An isoleucine on the target's long opening helix lies where both helices of a 65-residue minibinder meet it, in a greasy strip bordered by charged side chains. The target is an XRE family transcriptional regulator from Paenibacillaceae.

Target sequence: MVSEMSYDSIQEIEIIRKRAAMVVALIELRESKGWTQAELARRAGMKQSAIARFESDTTAPRIDTIIRVAMALGVDLTLMPSDPSRNEQAAAAMV

Starting binder: NFLAELKKYIERVLEEFKKKLKKRGSSARARRAIKRLKKQLEKKYNIIKEEYEEEEKEEEEEEEQ

Predicted structure:
């Protein structure tokens, strides 16, 4: 029970961190191109309010939203292996 | 000990996030992103804390029976 709660807690924190990092990276890419949120919205085929909501990082976006934004910015999403021992070590420290 | 270690982990997450953004140059957007992340992590910490303290109460009540 304690190890499951620790592992689950670490996972929740990691989700928040990883989403924040991805959103910031996409914002920085938009800004590097000199685009406003309105210009990105137009290129992505989305409403400006949807871009503003996405960049606010207040709710979890649909995967389709992330893909549309990435495509408009000329980038692809790829998967990279991660190191699961970090989460295991952090969870173990909580026992 | 659980809550103390969770708080330490959250602080480490924040420090690593700040370090990566500082490497790319400090900006108002980087500071806003850090502030937003800190707020989200504090909110999640409080939710986990409340769940943890409720579990302790339930265990104490079961032991008294």
């Amino acid at each position: 029970m304690v190890s499951e709660m620790s592992y689950d807690s670490i996972q929740e924190i990691e989700i928040i961190r990883k989403r924040a990092a991805m959103v910031v990276a996409l914002i920085e890419l938009r800004e590097s191109k000199g685009w406003t949120q309105a210009e990105l919205a137009r290129r992505a085929g989305m409403k400006q309010s949807a871009i503003a909501r996405f960049e606010s990082d207040t709710t979890a976006p649909r995967i389709d939203t992330i893909i549309r934004v990435a495509m408009a910015l000329g980038v692809d999403l790829t998967l990279m292996p991660s190191d699961p021992s970090r989460n295991e070590q952090a969870a173990a420290a909580m026992v | 000990n659980f809550l103390a270690e969770l708080k330490k982990y959250i602080e480490r997450v924040l420090e690593e996030f700040k370090k990566k953004l500082k490497k790319r140059g400090s900006s108002a957007r980087a500071r806003r992103a850090i502030k937003r992340l800190k707020k989200q992590l504090e909110k999640k910490y409080n939710i986990i804390k409340e769940e943890y303290e409720e579990e302790e109460k339930e265990e104490e009540e079961e032991e008294e029976q």

All structures and binding outcomes here are computed predictions, not measurements. Each design mutates the parent sequence, meaning the best binder so far, and is compared with it.

With tyrosine 9 to phenylalanine, arginine 29 to tyrosine and glutamate 55 to leucine, the binder is predicted to bind more readily. Phe9 gives up a hydrogen bond to target Glu14 but stays against Ile10 and Ile13. Tyr29 covers target Val24 and Ile27, shedding both a salt bridge to Glu31 and a likely repulsion from Arg30. Leu55 settles onto target Met1 and Met5. Better hydrophobic matching may explain the gain, and all three mutations carry forward.

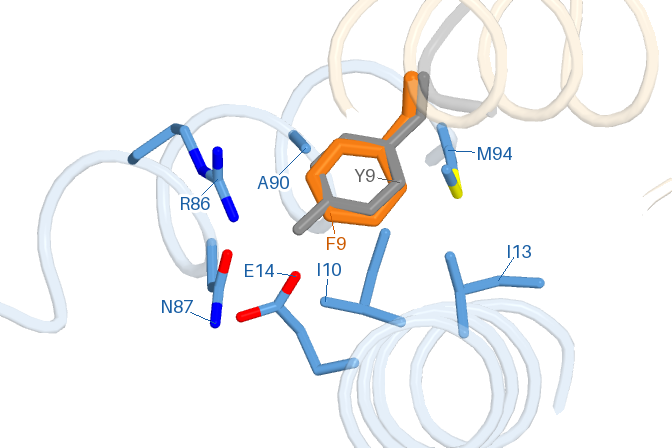
Tyrosine 9 to phenylalanine (old side chain gray, new orange) near target Ile10, Ile13 and Glu14 (blue). Throughout, dashed lines are the polar contacts of just the one model drawn; the description keeps to bonds found in a majority of the models.

Leucine 6 to arginine with isoleucine 48 to valine appears to compromise predicted binding severely. Leu6 and Ile48 originally touch target Met94 and Ser9, respectively; now the binder cannot be placed reliably. A charge beside methionine may contribute.

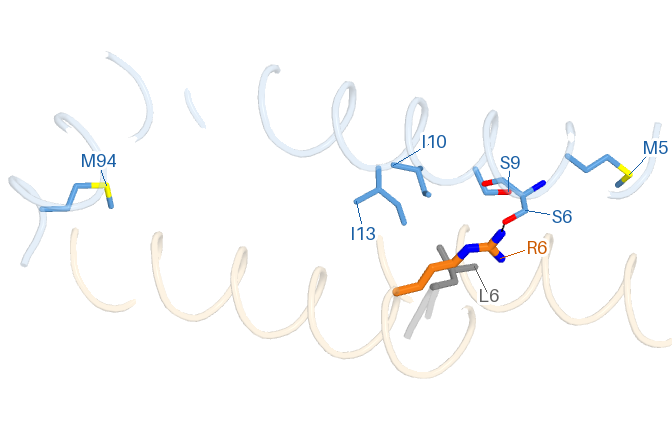
Leucine 6 to arginine near target Ile10 and Met94.

For alanine 33 to asparagine with arginine 36 to lysine, predicted affinity rises. Asn33 reaches target Val24, which alanine only grazes. Where arginine rests on target Asp57, Lys36 hydrogen-bonds to the backbone of Glu55 and Asp57, plausibly a good fit for its amine. Binder Ser26 and Ser27 also gain hydrogen bonds to target Glu28 and Glu31. Both mutations join the parent sequence.

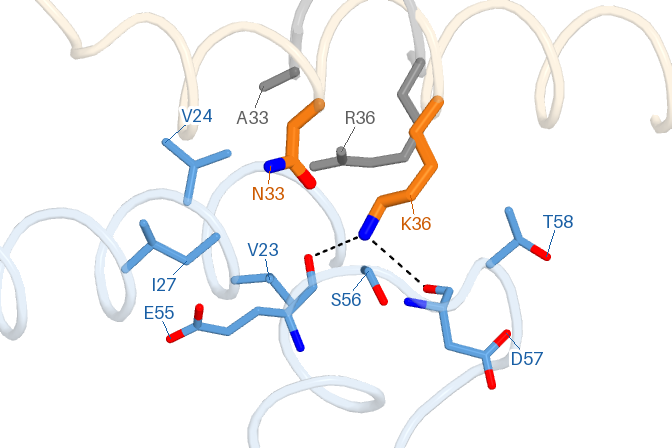
Arginine 36 to lysine and alanine 33 to asparagine near target Val24, Glu55 and Asp57.

The design with phenylalanine 9 to tyrosine and glutamate 53 to leucine is modelled to engage far less strongly. Tyr9 regains its hydrogen bond to target Glu14 but leaves Ala90, while position 53 makes no lasting contact either way. The hydroxyl may suit this greasy patch poorly, though it is not tested alone.

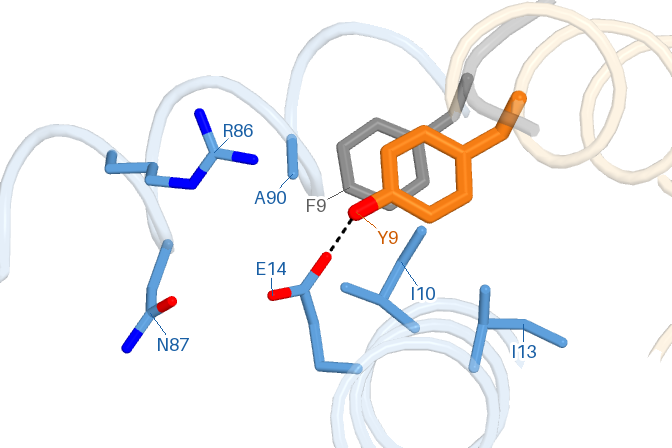
Phenylalanine 9 to tyrosine near target Glu14 and Ala90.

Following phenylalanine 2 to methionine and leucine 6 to histidine, predicted binding is sharply reduced. No dependable complex emerges. Both original side chains lie against target Met94, and Phe2 also covers target Met5 and Ser6, so a hydrophobic cluster may be disrupted.

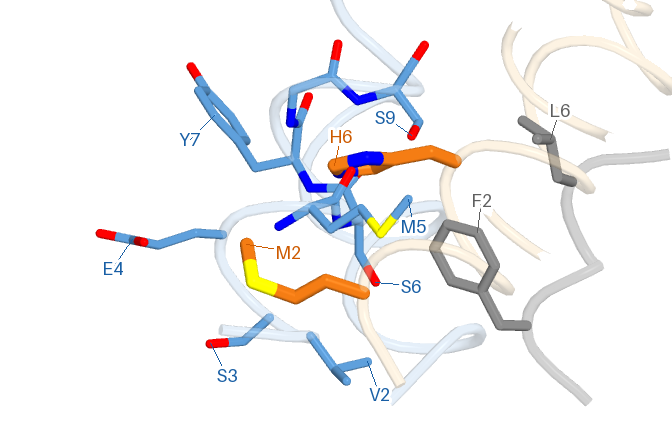
Phenylalanine 2 to methionine and leucine 6 to histidine, overlaid on the parent's pose near target Met5 and Ser6.

With glutamate 5 to asparagine, phenylalanine 9 to tyrosine and alanine 30 to valine, the binder is expected to bind far less readily. Asn5 draws back from target Ala93 and Met94. Tyr9 bonds to target Glu14 and Val30 meets target Val24, but these additions bring no net benefit.

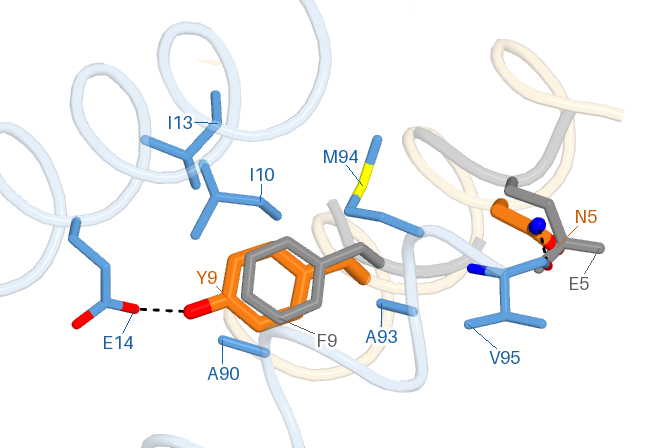
Phenylalanine 9 to tyrosine and glutamate 5 to asparagine near target Glu14, Ala93 and Met94.

Phenylalanine 17 to tryptophan with leucine 41 to isoleucine appears to weaken predicted binding greatly. Trp17 keeps target Ala20 and Ala21 and adds Val24, which binder Leu21 loses, suggesting crowding. Ile41 retains target Ile13 and Ile16.

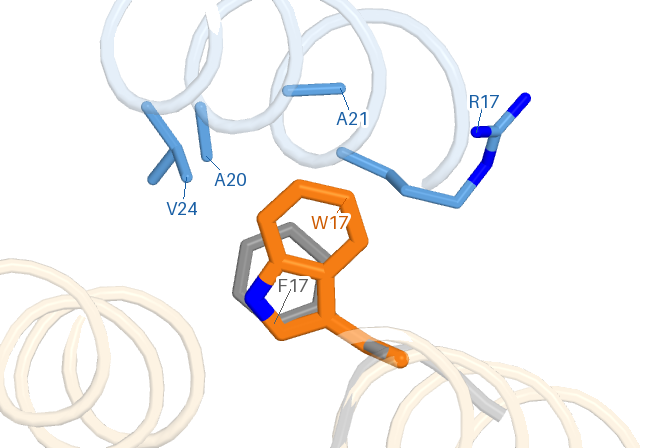
Phenylalanine 17 to tryptophan near target Ala20, Ala21 and Val24.

For glutamate 5 to methionine, isoleucine 10 to leucine and serine 27 to threonine, computed affinity falls steeply. Met5 keeps target Met94 but loses Ala93, and Leu10 still touches target Ile13. Thr27 drops the hydrogen bond to target Glu31, and binder Glu16 parts from target Arg86, so lost polar contacts may matter.

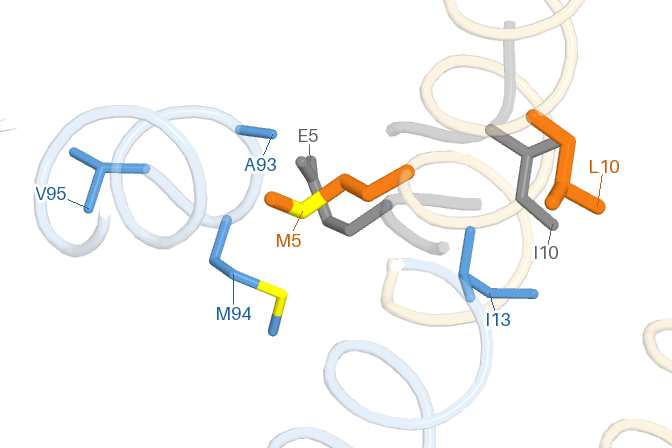
Glutamate 5 to methionine and isoleucine 10 to leucine near target Ile13 and Met94.

The design with glutamate 16 to proline, arginine 24 to lysine and leucine 55 to glutamate is predicted to engage less strongly. Salt bridges to target Arg86 and Glu28 vanish, and proline may strain the binder's helix. Glu55 still touches target Met1 and Met5, but brings a charge to them.

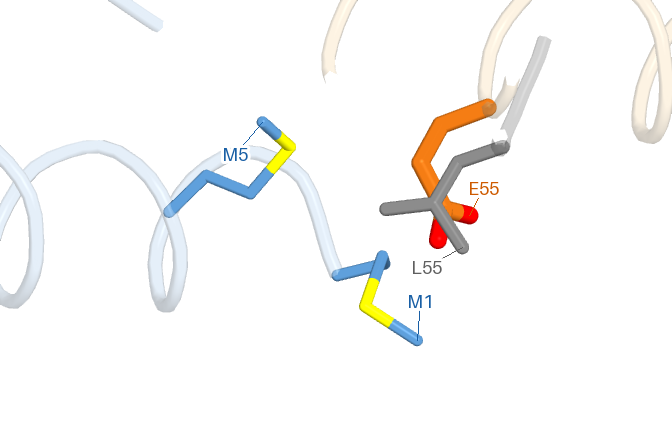
Leucine 55 to glutamate near target Met1 and Met5.

Following glutamate 5 to valine, valine 13 to glutamine and arginine 24 to tryptophan, modelled binding is greatly reduced. Val5 keeps the same neighbors, and Gln13 adds a hydrogen bond to target Arg17. Trp24 trades the salt bridge with target Glu28 for a hydrogen bond, while the binder's loop serines lose theirs, perhaps displaced by the ring.

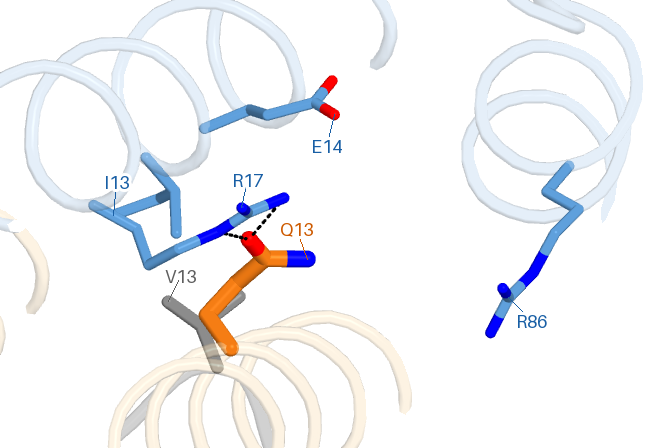
Valine 13 to glutamine near target Ile13 and Arg17.

With phenylalanine 9 to isoleucine, alanine 30 to valine and tyrosine 52 to leucine, the binder is predicted to bind much less readily. Ile9 holds target Ile10 but loses Ile13, Glu14 and Ala90, suggesting it lacks the ring's reach. Val30 remains peripheral, and Leu52 keeps target Met5 while adding Val2.

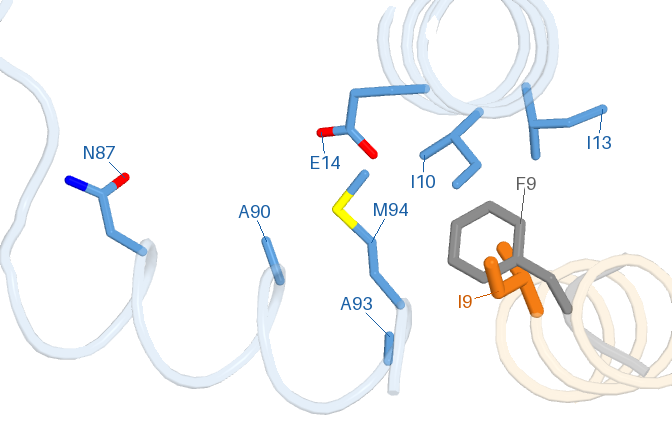
Phenylalanine 9 to isoleucine near target Ile10, Ile13 and Ala90.

Serine 26 to alanine with glutamate 42 to aspartate appears roughly neutral for predicted binding, and the parent sequence stands. Ala26 loses the hydrogen bond to target Glu28, which may be dispensable, and position 42 has no stable target partner before or after.

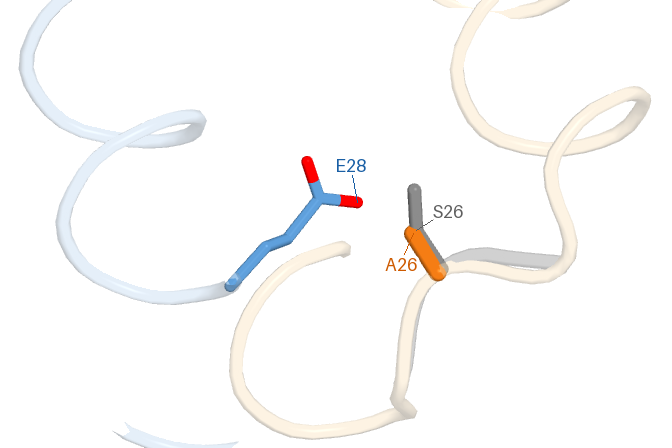
Serine 26 to alanine near target Glu28.

For arginine 12 to methionine, glutamate 16 to arginine and asparagine 33 to glycine, predicted affinity plunges. Met12 removes a positive charge beside target Arg86, but Arg16 forfeits the salt bridge to it. Gly33 scarcely reaches target Val24 and may loosen the binder's helix.

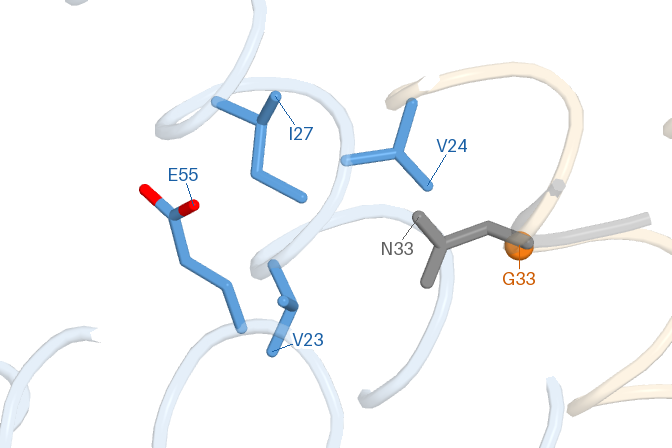
Asparagine 33 to glycine near target Val24.

The design with asparagine 1 to lysine, leucine 37 to methionine and lysine 44 to arginine is expected to engage far less strongly. Position 1 stays marginal. Met37 and Arg44 both leave target Ile16, and the salt bridge to target Glu12 disappears, so preserving charge seems insufficient here.

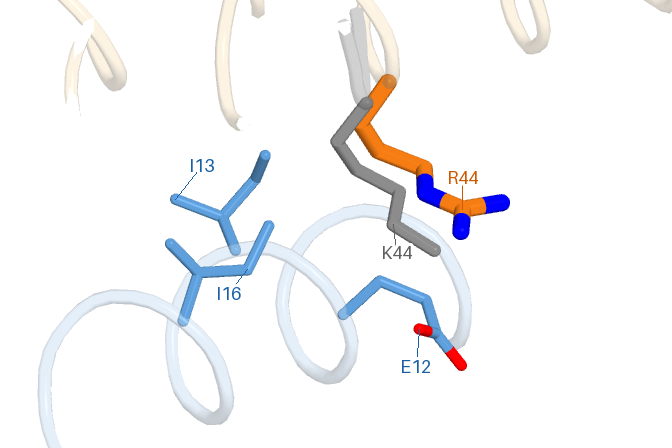
Lysine 44 to arginine near target Glu12, Ile13 and Ile16.

Following phenylalanine 9 to leucine, arginine 24 to histidine and glutamine 40 to threonine, computed binding is heavily reduced. Leu9 touches target Ile13 and Met94 but abandons Ile10, Glu14 and Ala90. His24 loses the salt bridge to target Glu28, and Thr40 the hydrogen bond to target Thr58's backbone. Each replacement may be too short.

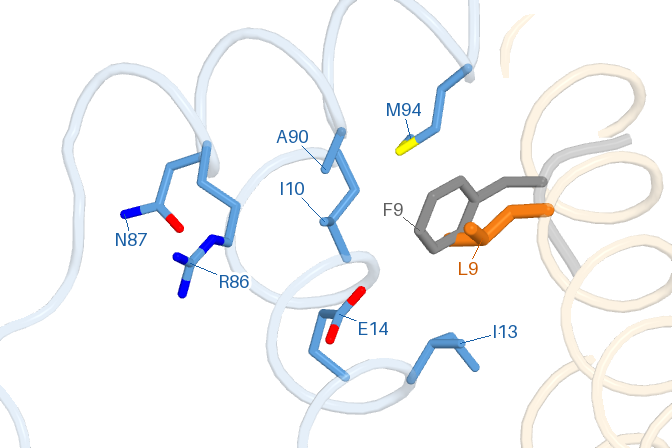
Phenylalanine 9 to leucine near target Ile10, Ile13 and Met94.

With asparagine 33 to phenylalanine, lysine 36 to tyrosine and lysine 44 to phenylalanine, the binder is modelled to bind far less readily. Phe33 and Tyr36 spread over target Ala20 and Val24, but the lysines' backbone bonds and salt bridge go. The binder shifts and loses contacts with target Met94, possibly to accommodate the bulk.

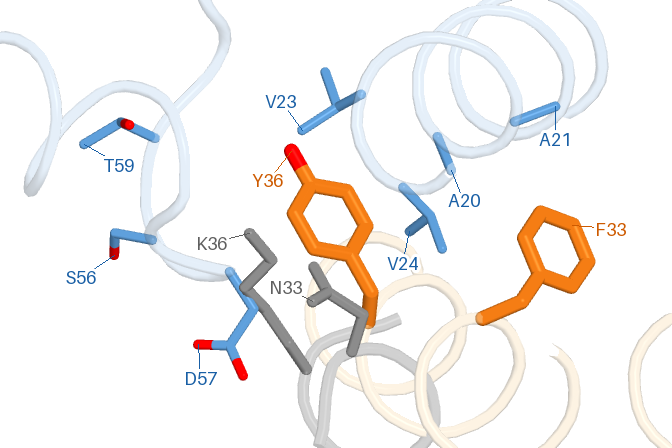
Lysine 36 to tyrosine and asparagine 33 to phenylalanine near target Ala20, Val24 and Asp57.

Combining glutamate 16 to arginine, serine 26 to glutamate and lysine 44 to phenylalanine appears to compromise predicted binding badly. No trustworthy placement results. The mutations remove the salt-bridge partners of target Arg86 and Glu12, and could set like charges beside target Arg86 and Glu28.

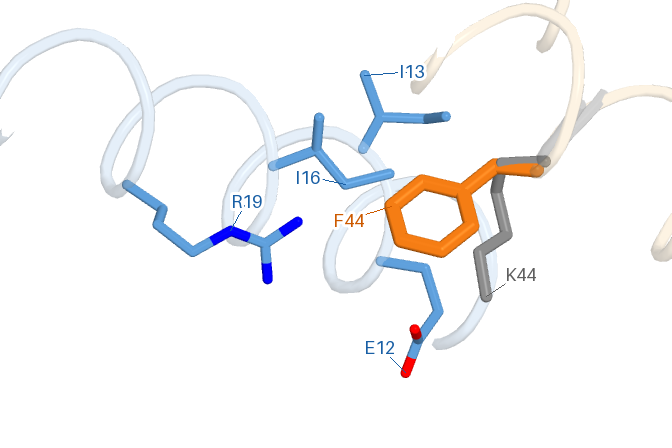
Lysine 44 to phenylalanine, overlaid on the parent's pose near target Glu12 and Ile16.

The best design overall is the third, which carries Phe9, Tyr29, Asn33, Lys36 and Leu55. Its interface is modelled with confidence, and it is predicted to bind better than the starting binder.

Final sequence: NFLAELKKFIERVLEEFKKKLKKRGSSAYARRNIKKLKKQLEKKYNIIKEEYEELEKEEEEEEEQ

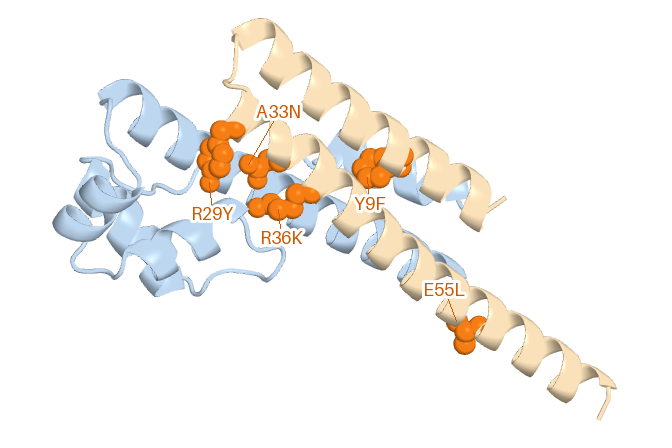
The final complex, with the target pale blue, the binder pale orange and side chains that differ from the start as orange spheres.

The predictions favor a closely fitted hydrophobic face, though mutations always come in groups, so individual roles remain inferences. Binder Phe2 and Leu6 cover target Met94, Phe9 spans target Ile10, Ile13 and Ala90, and Phe17 lies on target Ala20 and Ala21. On the binder's second helix, Tyr29 meets target Ile27, Leu37 and Leu41 meet target Ile16, and Leu55 meets target Met1 and Met5.

Around that face, they favor binder Glu16, Arg24 and Lys44 opposite target Arg86, Glu28 and Glu12, respectively, with a modest Asn33 on target Val24 and Lys36 reaching the target's backbone. They disfavor designs with a hydroxyl or no ring at binder position 9, polar residues at 6, larger rings at 17, 33 or 36, or broken salt bridges at 16, 24 and 44.